Biochemist: The target is membrane-associated Zn-dependent protease 1 from Plesiomonas.

Target sequence: MANKISLGVITSLFLFSSSVHAEQSLHLLFHMGVGLNGEFYIGGTLENKGETDVYAGFIVVTPFDKNCHPKNPLFLPISEPIKSGYKQEFRIPVEGELYAYEISALHAMDSLSRKIAVIDDTAIIMKGKKNKHIQRCLQARKNN

Starting binder: MSDEYRIYFRDDGTIAIVDKDGKPKLLNEEYIDPDDIEHIKAFLRSIGYIATDSEDNVLRVRKL

Predicted structure:
């Protein structure tokens, strides 16, 4: 039972400990929709939790009407590079009444145009009874 | 003063937004973790509103 098995175990443990981190990630911390004085907006907060600056990227939001039909997607470029450890807020005006929306895409790149992973920290919070309009529209699309 | 609103944080973690007359405004009502309050303030400021703490569990929101 000799030396080969012992060597393999040690190698596996080192690979486990060495491969876990130095993640390059942009986190979506928060988003909401609001209507004030007849004006509607979707906004949120991003945080670069990685070690590489986010040089460029964009956000796509799909609003829905009260029949859960998607309206035209809204595109918003990341307004400025997001340095490692920094947050950036975004806002997107919405034409017409806002019933529901989803973040359809969120893309980020470093200065060499390499993809930066994006993580939606809000997914659990938005689940369940939070934002029933979004849940209803998502369910309706799955059944069709 | 027609542009004033109040945000109430309920004990069950939901929020309500009302105008100065107490009439509710449509918002993402199901919603927001109370721990998101600083994110809410930042977003409202970005669209021309300032939210300040007021009474227990209440934000006062006014247009800048």
């Amino acid at each position: 039972m000799a030396n080969k098995i012992s060597l393999g175990v040690i190698t596996s443990l080192f690979l486990f400990s060495s491969s876990v981190h130095a993640e390059q990630s942009l986190h979506l911390l928060f988003h909401m929709g609001v209507g004030l004085n007849g004006e509607f907006y979707i906004g949120g907060t991003l945080e670069n939790k990685g070690e590489t600056d986010v040089y460029a990227g964009f956000i796509v939001v799909t609003p829905f009407d009260k029949n859960c039909h998607p309206k035209n997607p809204l595109f918003l470029p990341i307004s400025e590079p997001i340095k490692s450890g920094y947050k950036q807020e975004f806002r997107i005006p919405v034409e017409g009444e806002l019933y529901a929306y989803e973040i359809s895409a969120l893309h980020a790149m470093d200065s060499l145009s390499r993809k930066i992973a994006v993580i939606d920290d809000t997914a659990i919070i938005m689940k369940g009874k939070k934002n029933k309009h979004i849940q209803r529209c998502l369910q309706a699309r799955k059944n069709n | 003063m027609s542009d004033e609103y109040r945000i109430y944080f309920r004990d069950d973690g939901t929020i309500a937004i009302v105008d100065k007359d107490g009439k509710p405004k449509l918002l993402n009502e199901e919603y927001i973790d109370p721990d998101d309050i600083e994110h809410i303030k930042a977003f409202l400021r970005s669209i021309g509103y300032i939210a300040t703490d007021s009474e227990d569990n209440v934000l006062r929101v006014r247009k800048l």

All structures and binding changes here come from computed predictions of each variant's interface, not from measurement.

Does E30K+Y49A leave the binder binding better or worse?

Structural biologist: Worse, by prediction. Binder E30 lies against target K129, while binder Y49 touches target L36 and hydrogen-bonds to N37. The variant cannot be placed reliably, so the cause is unclear.

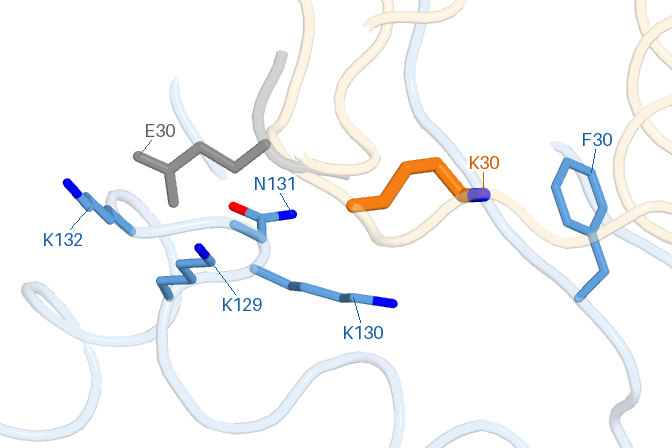
E30K overlaid on the earlier pose, with the old side chain gray, the new one orange and target residues, including K129, blue. Only one of the repeated predictions is pictured each time, with dashes for its possible hydrogen bonds; the discussion ignores those that don't recur across predictions.

Biochemist: True or false: S2P+N28Q strengthens binding.

Structural biologist: True, predicted binding improves, and this becomes the working design. Binder N28 only grazes the target, whereas Q28 rests on target G33, Y99, A100 and Y101, hydrogen-bonding to Y99's backbone and to N131. Position 2 makes no lasting contact, so glutamine's reach may help, though neither substitution is isolated.

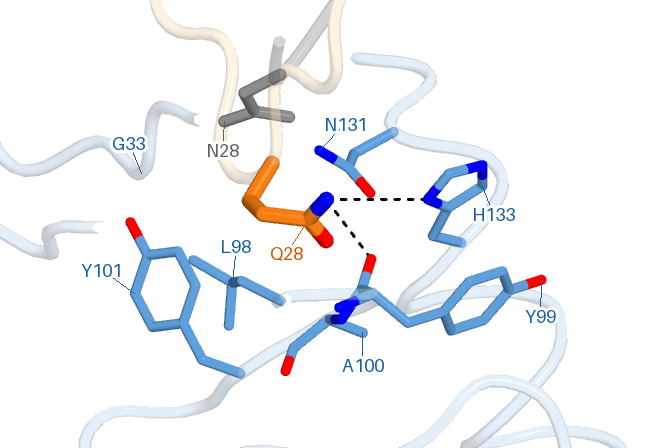
N28Q beside target G33, Y99, Y101 and N131.

Biochemist: Evaluate E4K+L27I+F43L: better binder, worse binder, or equivalent?

Structural biologist: A worse binder, as modelled. In the binder's helix, F43 covers target M32, V34, Y41, I42 and G43; leucine keeps only M32 and G43. That loss may outweigh binder I27's new packing on target G33 through G35. Position 4 stays uninvolved.

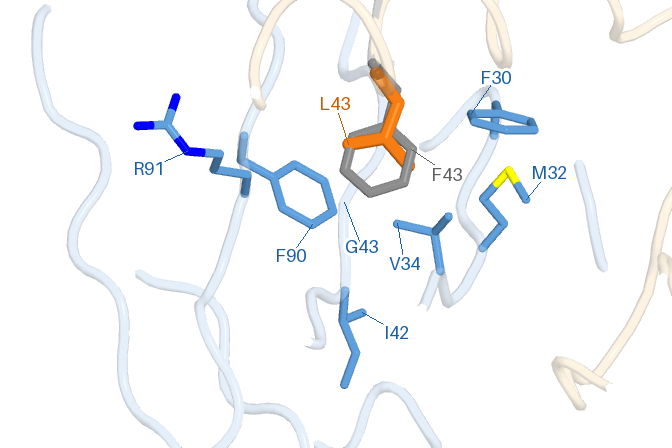
F43L beside target M32, V34 and G43.

Biochemist: Tell me whether F43V alone binds better or worse than the working design.

Structural biologist: Worse, in the prediction. Valine reaches target F30 and G44 but gives up V34, Y41 and I42. A broad aromatic ring seems to cover these strands better than smaller aliphatic groups.

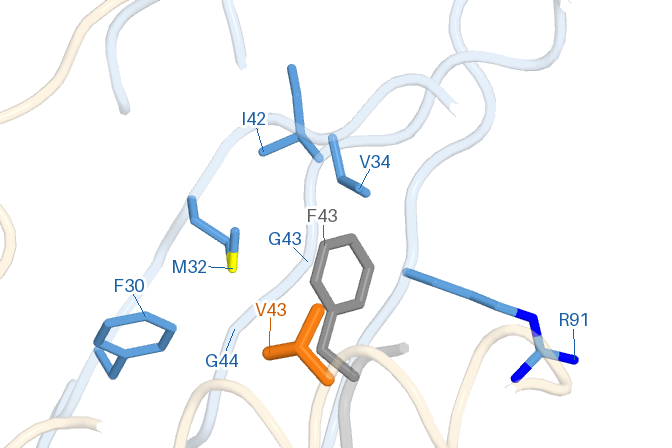
F43V beside target F30, M32 and G44.

Biochemist: True or false: L26E+A42K+I47L strengthens binding.

Structural biologist: False; computed binding is essentially unchanged, so none is kept. Binder position 26 loses its packing on target L98 and Y99, while binder K42 forms a salt bridge with target E89, perhaps compensating. Position 47 still touches target Y41.

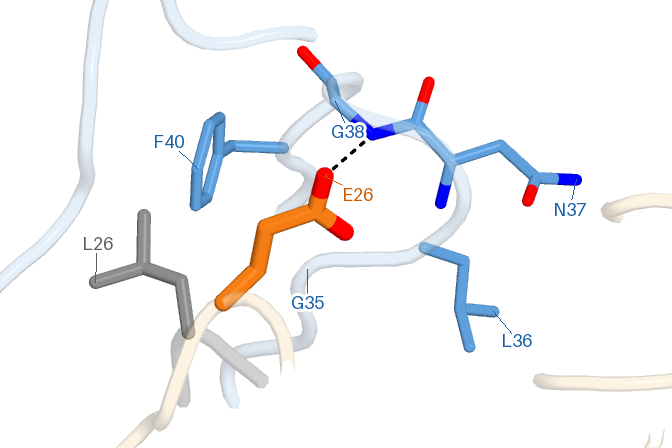
L26E near target G35 and F40, with the old binder overlaid on the new pose.

Biochemist: Is E30P better, worse or equivalent?

Structural biologist: A better binder, by prediction, and we keep it. The binder's loop glutamate now only brushes target N131; proline packs against target M32, and its backbone hydrogen-bonds to K129. Proline may stiffen the loop usefully, although the pose also shifts.

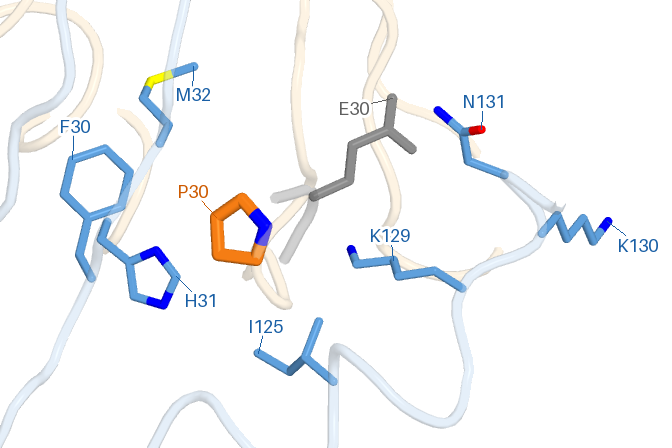
E30P beside target M32, K129 and N131.

Biochemist: Does L26F leave binding better or worse?

Structural biologist: Better, as modelled, and it carries forward. In the shifted pose, leucine merely skims target M32 and G33. Phenylalanine settles against target G33 through G35, F40 and L98 through A100, with a backbone hydrogen bond to G35. Its ring apparently fills a largely nonpolar patch. Binder Q28 also pairs backbones with target G33.

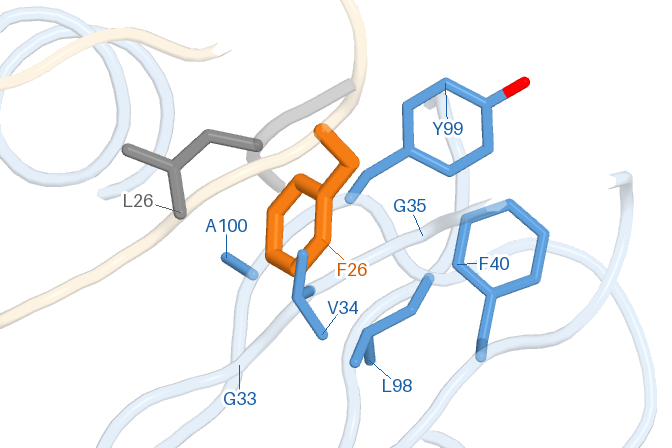
L26F among target V34, F40, L98 and Y99, with the old binder overlaid on the new pose.

Biochemist: True or false: Y5I+E29D+K63E strengthens binding.

Structural biologist: False; predicted binding gets much weaker. Binder I5 still touches target L36 but lacks tyrosine's hydroxyl and its hydrogen bond to target N37's backbone. Binder D3 loses its N37 bond too, while D29 and E63 hardly reach the target. No single substitution can be blamed.

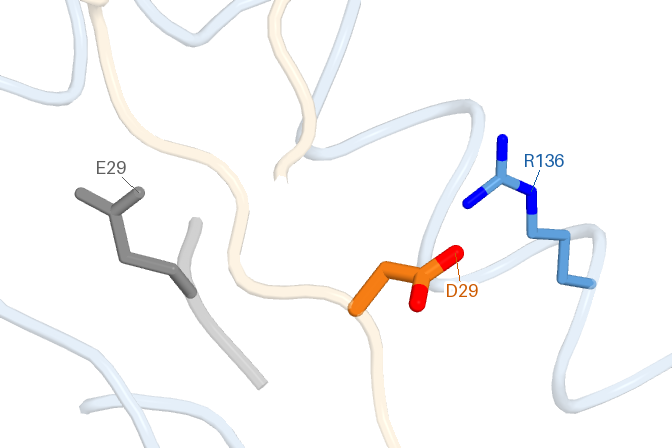
E29D near target R136, with the old binder overlaid on the new pose.

Biochemist: Evaluate F26Q+Y49L: better, worse or equivalent?

Structural biologist: A far worse binder, computationally, with no dependable pose. Removing the rings that cover the target's F40 patch and L36 plausibly costs packing, but their shares cannot be separated.

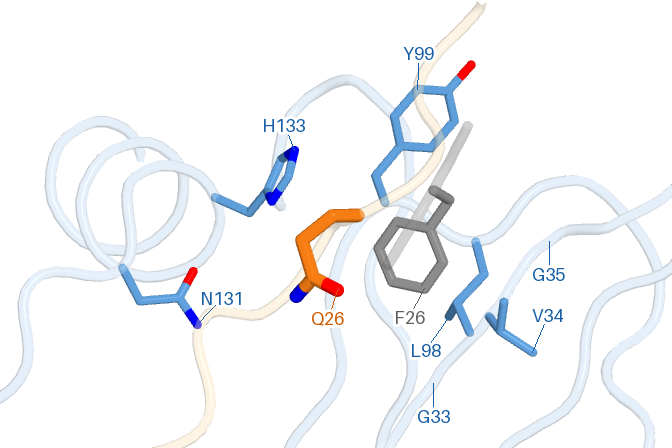
F26Q overlaid on the earlier pose, near target V34, L98 and Y99.

Biochemist: Tell me whether F26R binds better or worse.

Structural biologist: Far worse, by prediction. Arginine just grazes target L98, losing the ring's packing and the backbone bond to target G35. A flexible, charged chain seems a poor replacement on this nonpolar surface.

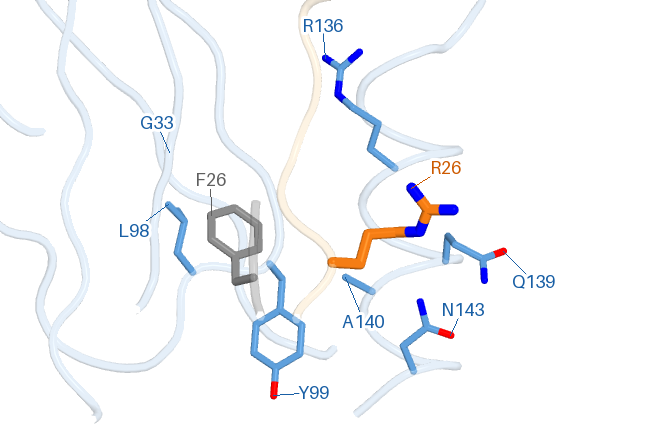
F26R beside target G33, L98 and Y99.

Biochemist: True or false: D33R strengthens binding.

Structural biologist: False; expected binding is about equal, and the working design stays. Binder D33 has no stable contact, whereas arginine hydrogen-bonds to target L29's backbone. Binder D3 loses its bond to target N37, possibly offsetting that.

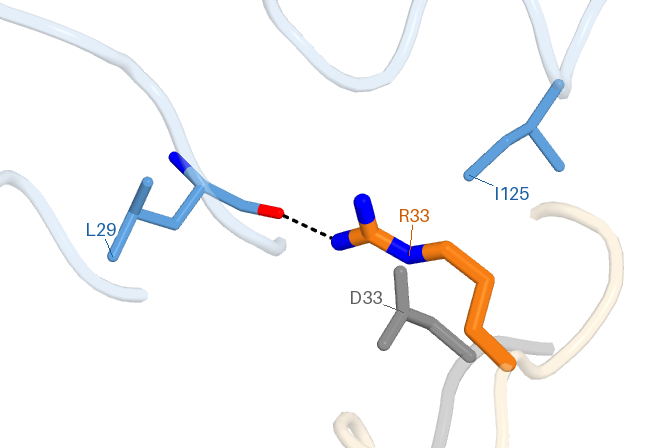
D33R beside target L29 and I125.

Biochemist: Is D3H+G13Y better, worse or equivalent?

Structural biologist: A much worse binder, as modelled. Binder D3's bond to target N37 and G13's faint touch on target K129 disappear, with neither replacement engaging. The pose moves, and binder Y5 and F26 lose hydrogen bonds. Since D3's bond vanishes harmlessly in the previous step, the wider disruption probably matters more.

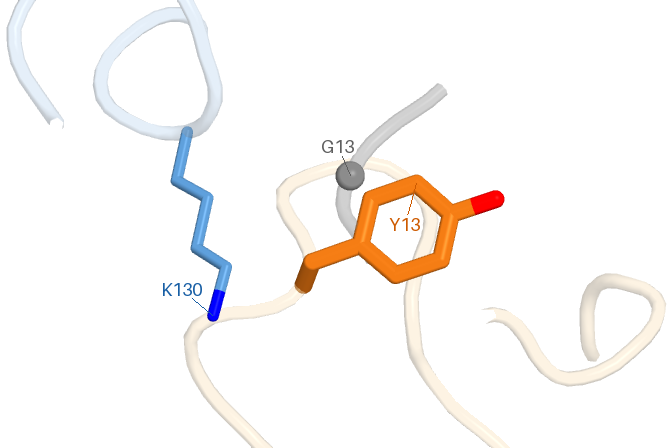
G13Y near target K130, with the old binder overlaid on the new pose.

Biochemist: Does I17L+E29L+D33R leave binding better or worse?

Structural biologist: Better, by prediction, and all three join the working design. Binder L29 packs against target F30, which glutamate only skimmed. Binder R33 bonds to target L29's backbone and touches I125, while position 17 stays on target L36. D33R alone is neutral, suggesting that one or both leucines contribute.

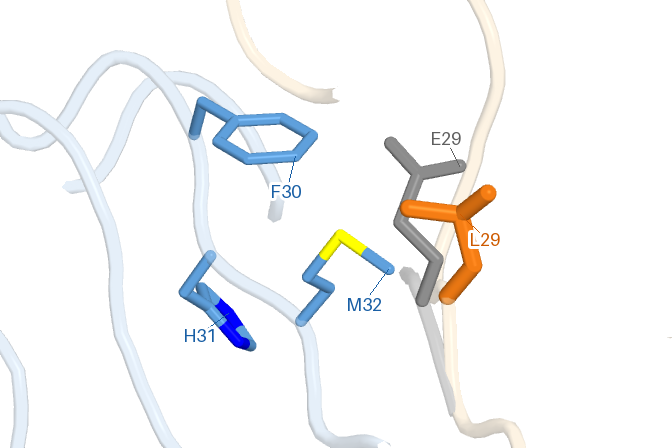
E29L beside target F30, H31 and M32.

Biochemist: True or false: A42R strengthens binding.

Structural biologist: False; modelled binding hardly changes, so alanine stays. Arginine turns a marginal contact with target E89 into a salt bridge, as lysine does. The attraction may only repay the cost of shedding water.

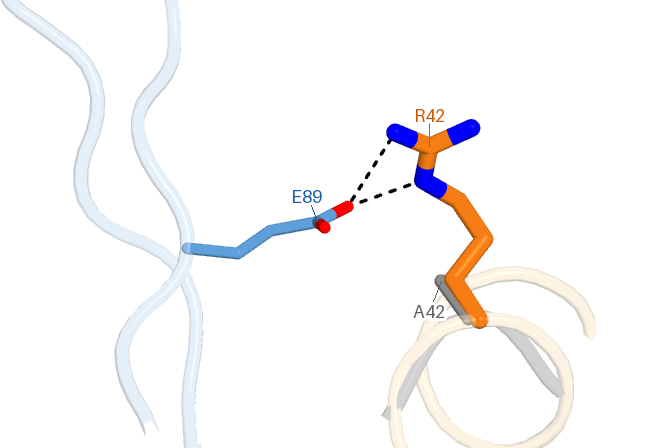
A42R beside target E89.

Biochemist: Evaluate P24Q+L27I: better, worse or equivalent?

Structural biologist: Equivalent, by prediction, and not kept. Binder position 24 remains disengaged, while position 27 trades a backbone hydrogen bond to target R136 for packing on target M32 and V34, apparently an even exchange.

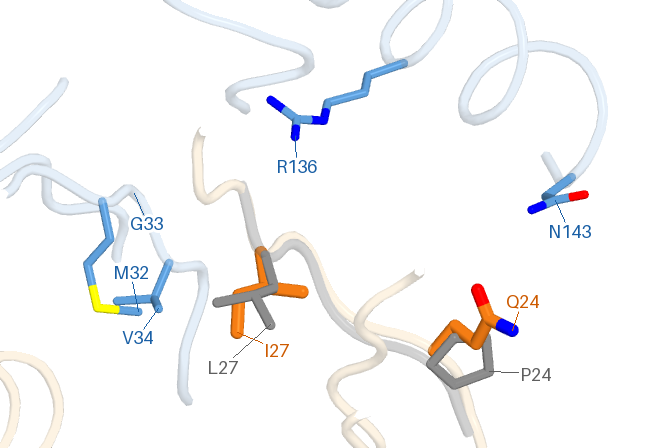
L27I and P24Q with target M32, V34 and R136.

Biochemist: Tell me whether Q28L binds better or worse.

Structural biologist: Worse, as computed. Leucine preserves the backbone pairing with target G33 but loses contact with H133 and cannot make glutamine's hydrogen bond to Y101's backbone. The amide seems to matter.

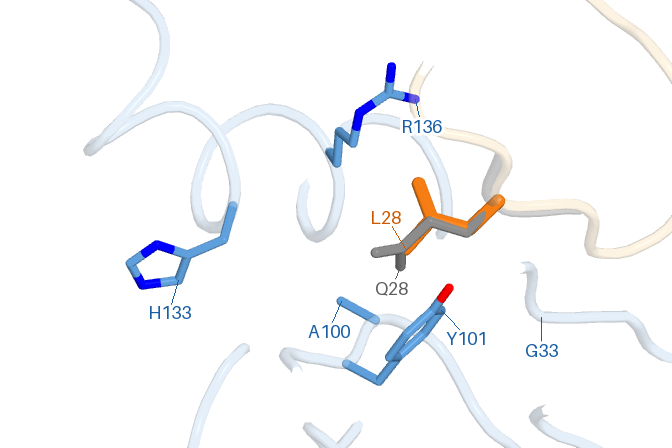
Q28L beside target G33, Y101 and H133.

Biochemist: True or false: K25A+L27I+A42R strengthens binding.

Structural biologist: False; predicted binding is about the same, so none carries forward. Binder I27 repeats its trade, R42 again pairs with target E89, and position 25 still only brushes target G35.

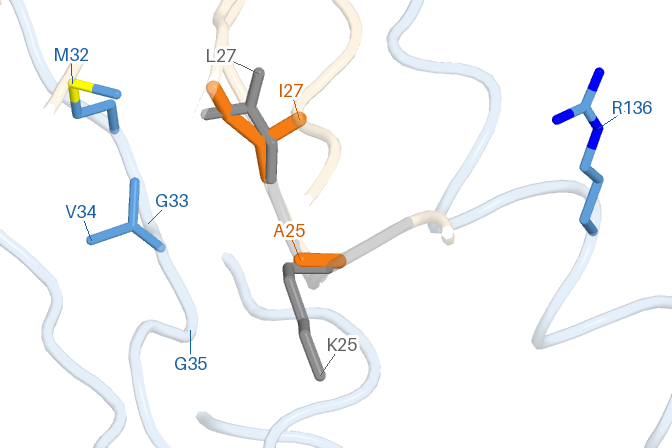
L27I and K25A with target M32, V34 and G35.

Biochemist: Is Q28E+D36E+L44A better, worse or equivalent?

Structural biologist: A far worse binder, by prediction. Glutamate cannot donate binder Q28's hydrogen bond to target Y101. But binder D36 also rests on target F30, and L44 grazes target L36, so without a trustworthy pose the cause stays open.

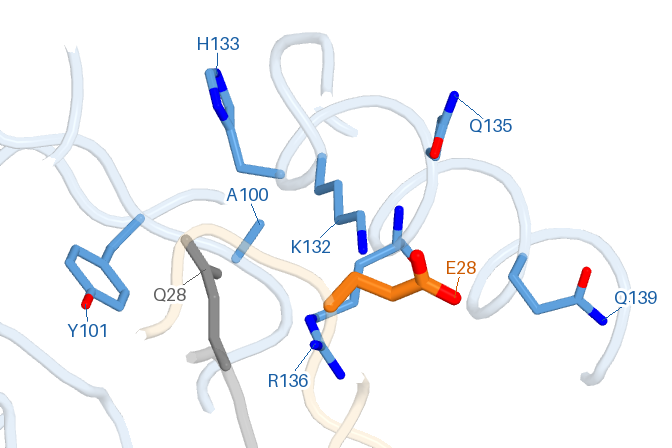
Q28E overlaid on the earlier pose, near target Y101, H133 and R136.

Biochemist: Which design is best overall?

Structural biologist: The one carrying S2P+I17L+L26F+N28Q+E29L+E30P+D33R. It is predicted to bind far better than the start, with a confidently modelled interface.

Its sequence: MPDEYRIYFRDDGTIALVDKDGKPKFLQLPYIRPDDIEHIKAFLRSIGYIATDSEDNVLRVRKL

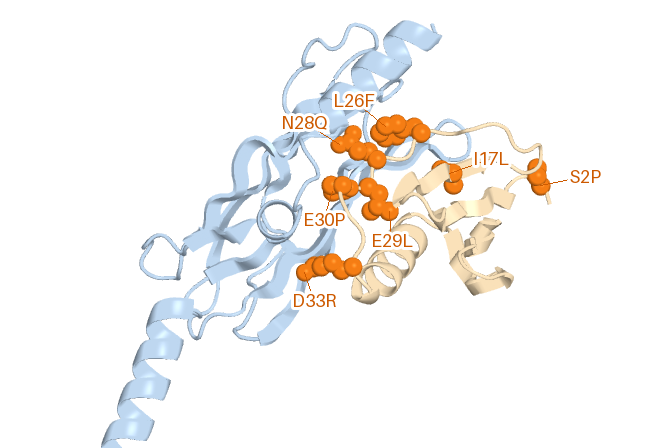
The final complex, with the target pale blue, the binder pale orange and substituted side chains as orange spheres.

Biochemist: What does this target want from a binder?

Structural biologist: The predictions favor two aromatic anchors: binder F26 against target F40, L98 and Y99, and binder F43 across target M32, V34 and Y41. They also favor glutamine at binder position 28, bonding to target Y101, while the loop's backbone pairs with target G33 and G35. Proline suits binder position 30, ending up against target M126. Less certainly, they favor binder L29 on target F30 and tyrosines at binder positions 5 and 49 on target L36.

They disfavor replacing binder F26 with a polar or charged residue, shrinking F43 or removing Q28's amide. Adding a salt bridge to target E89 brings no clear predicted gain.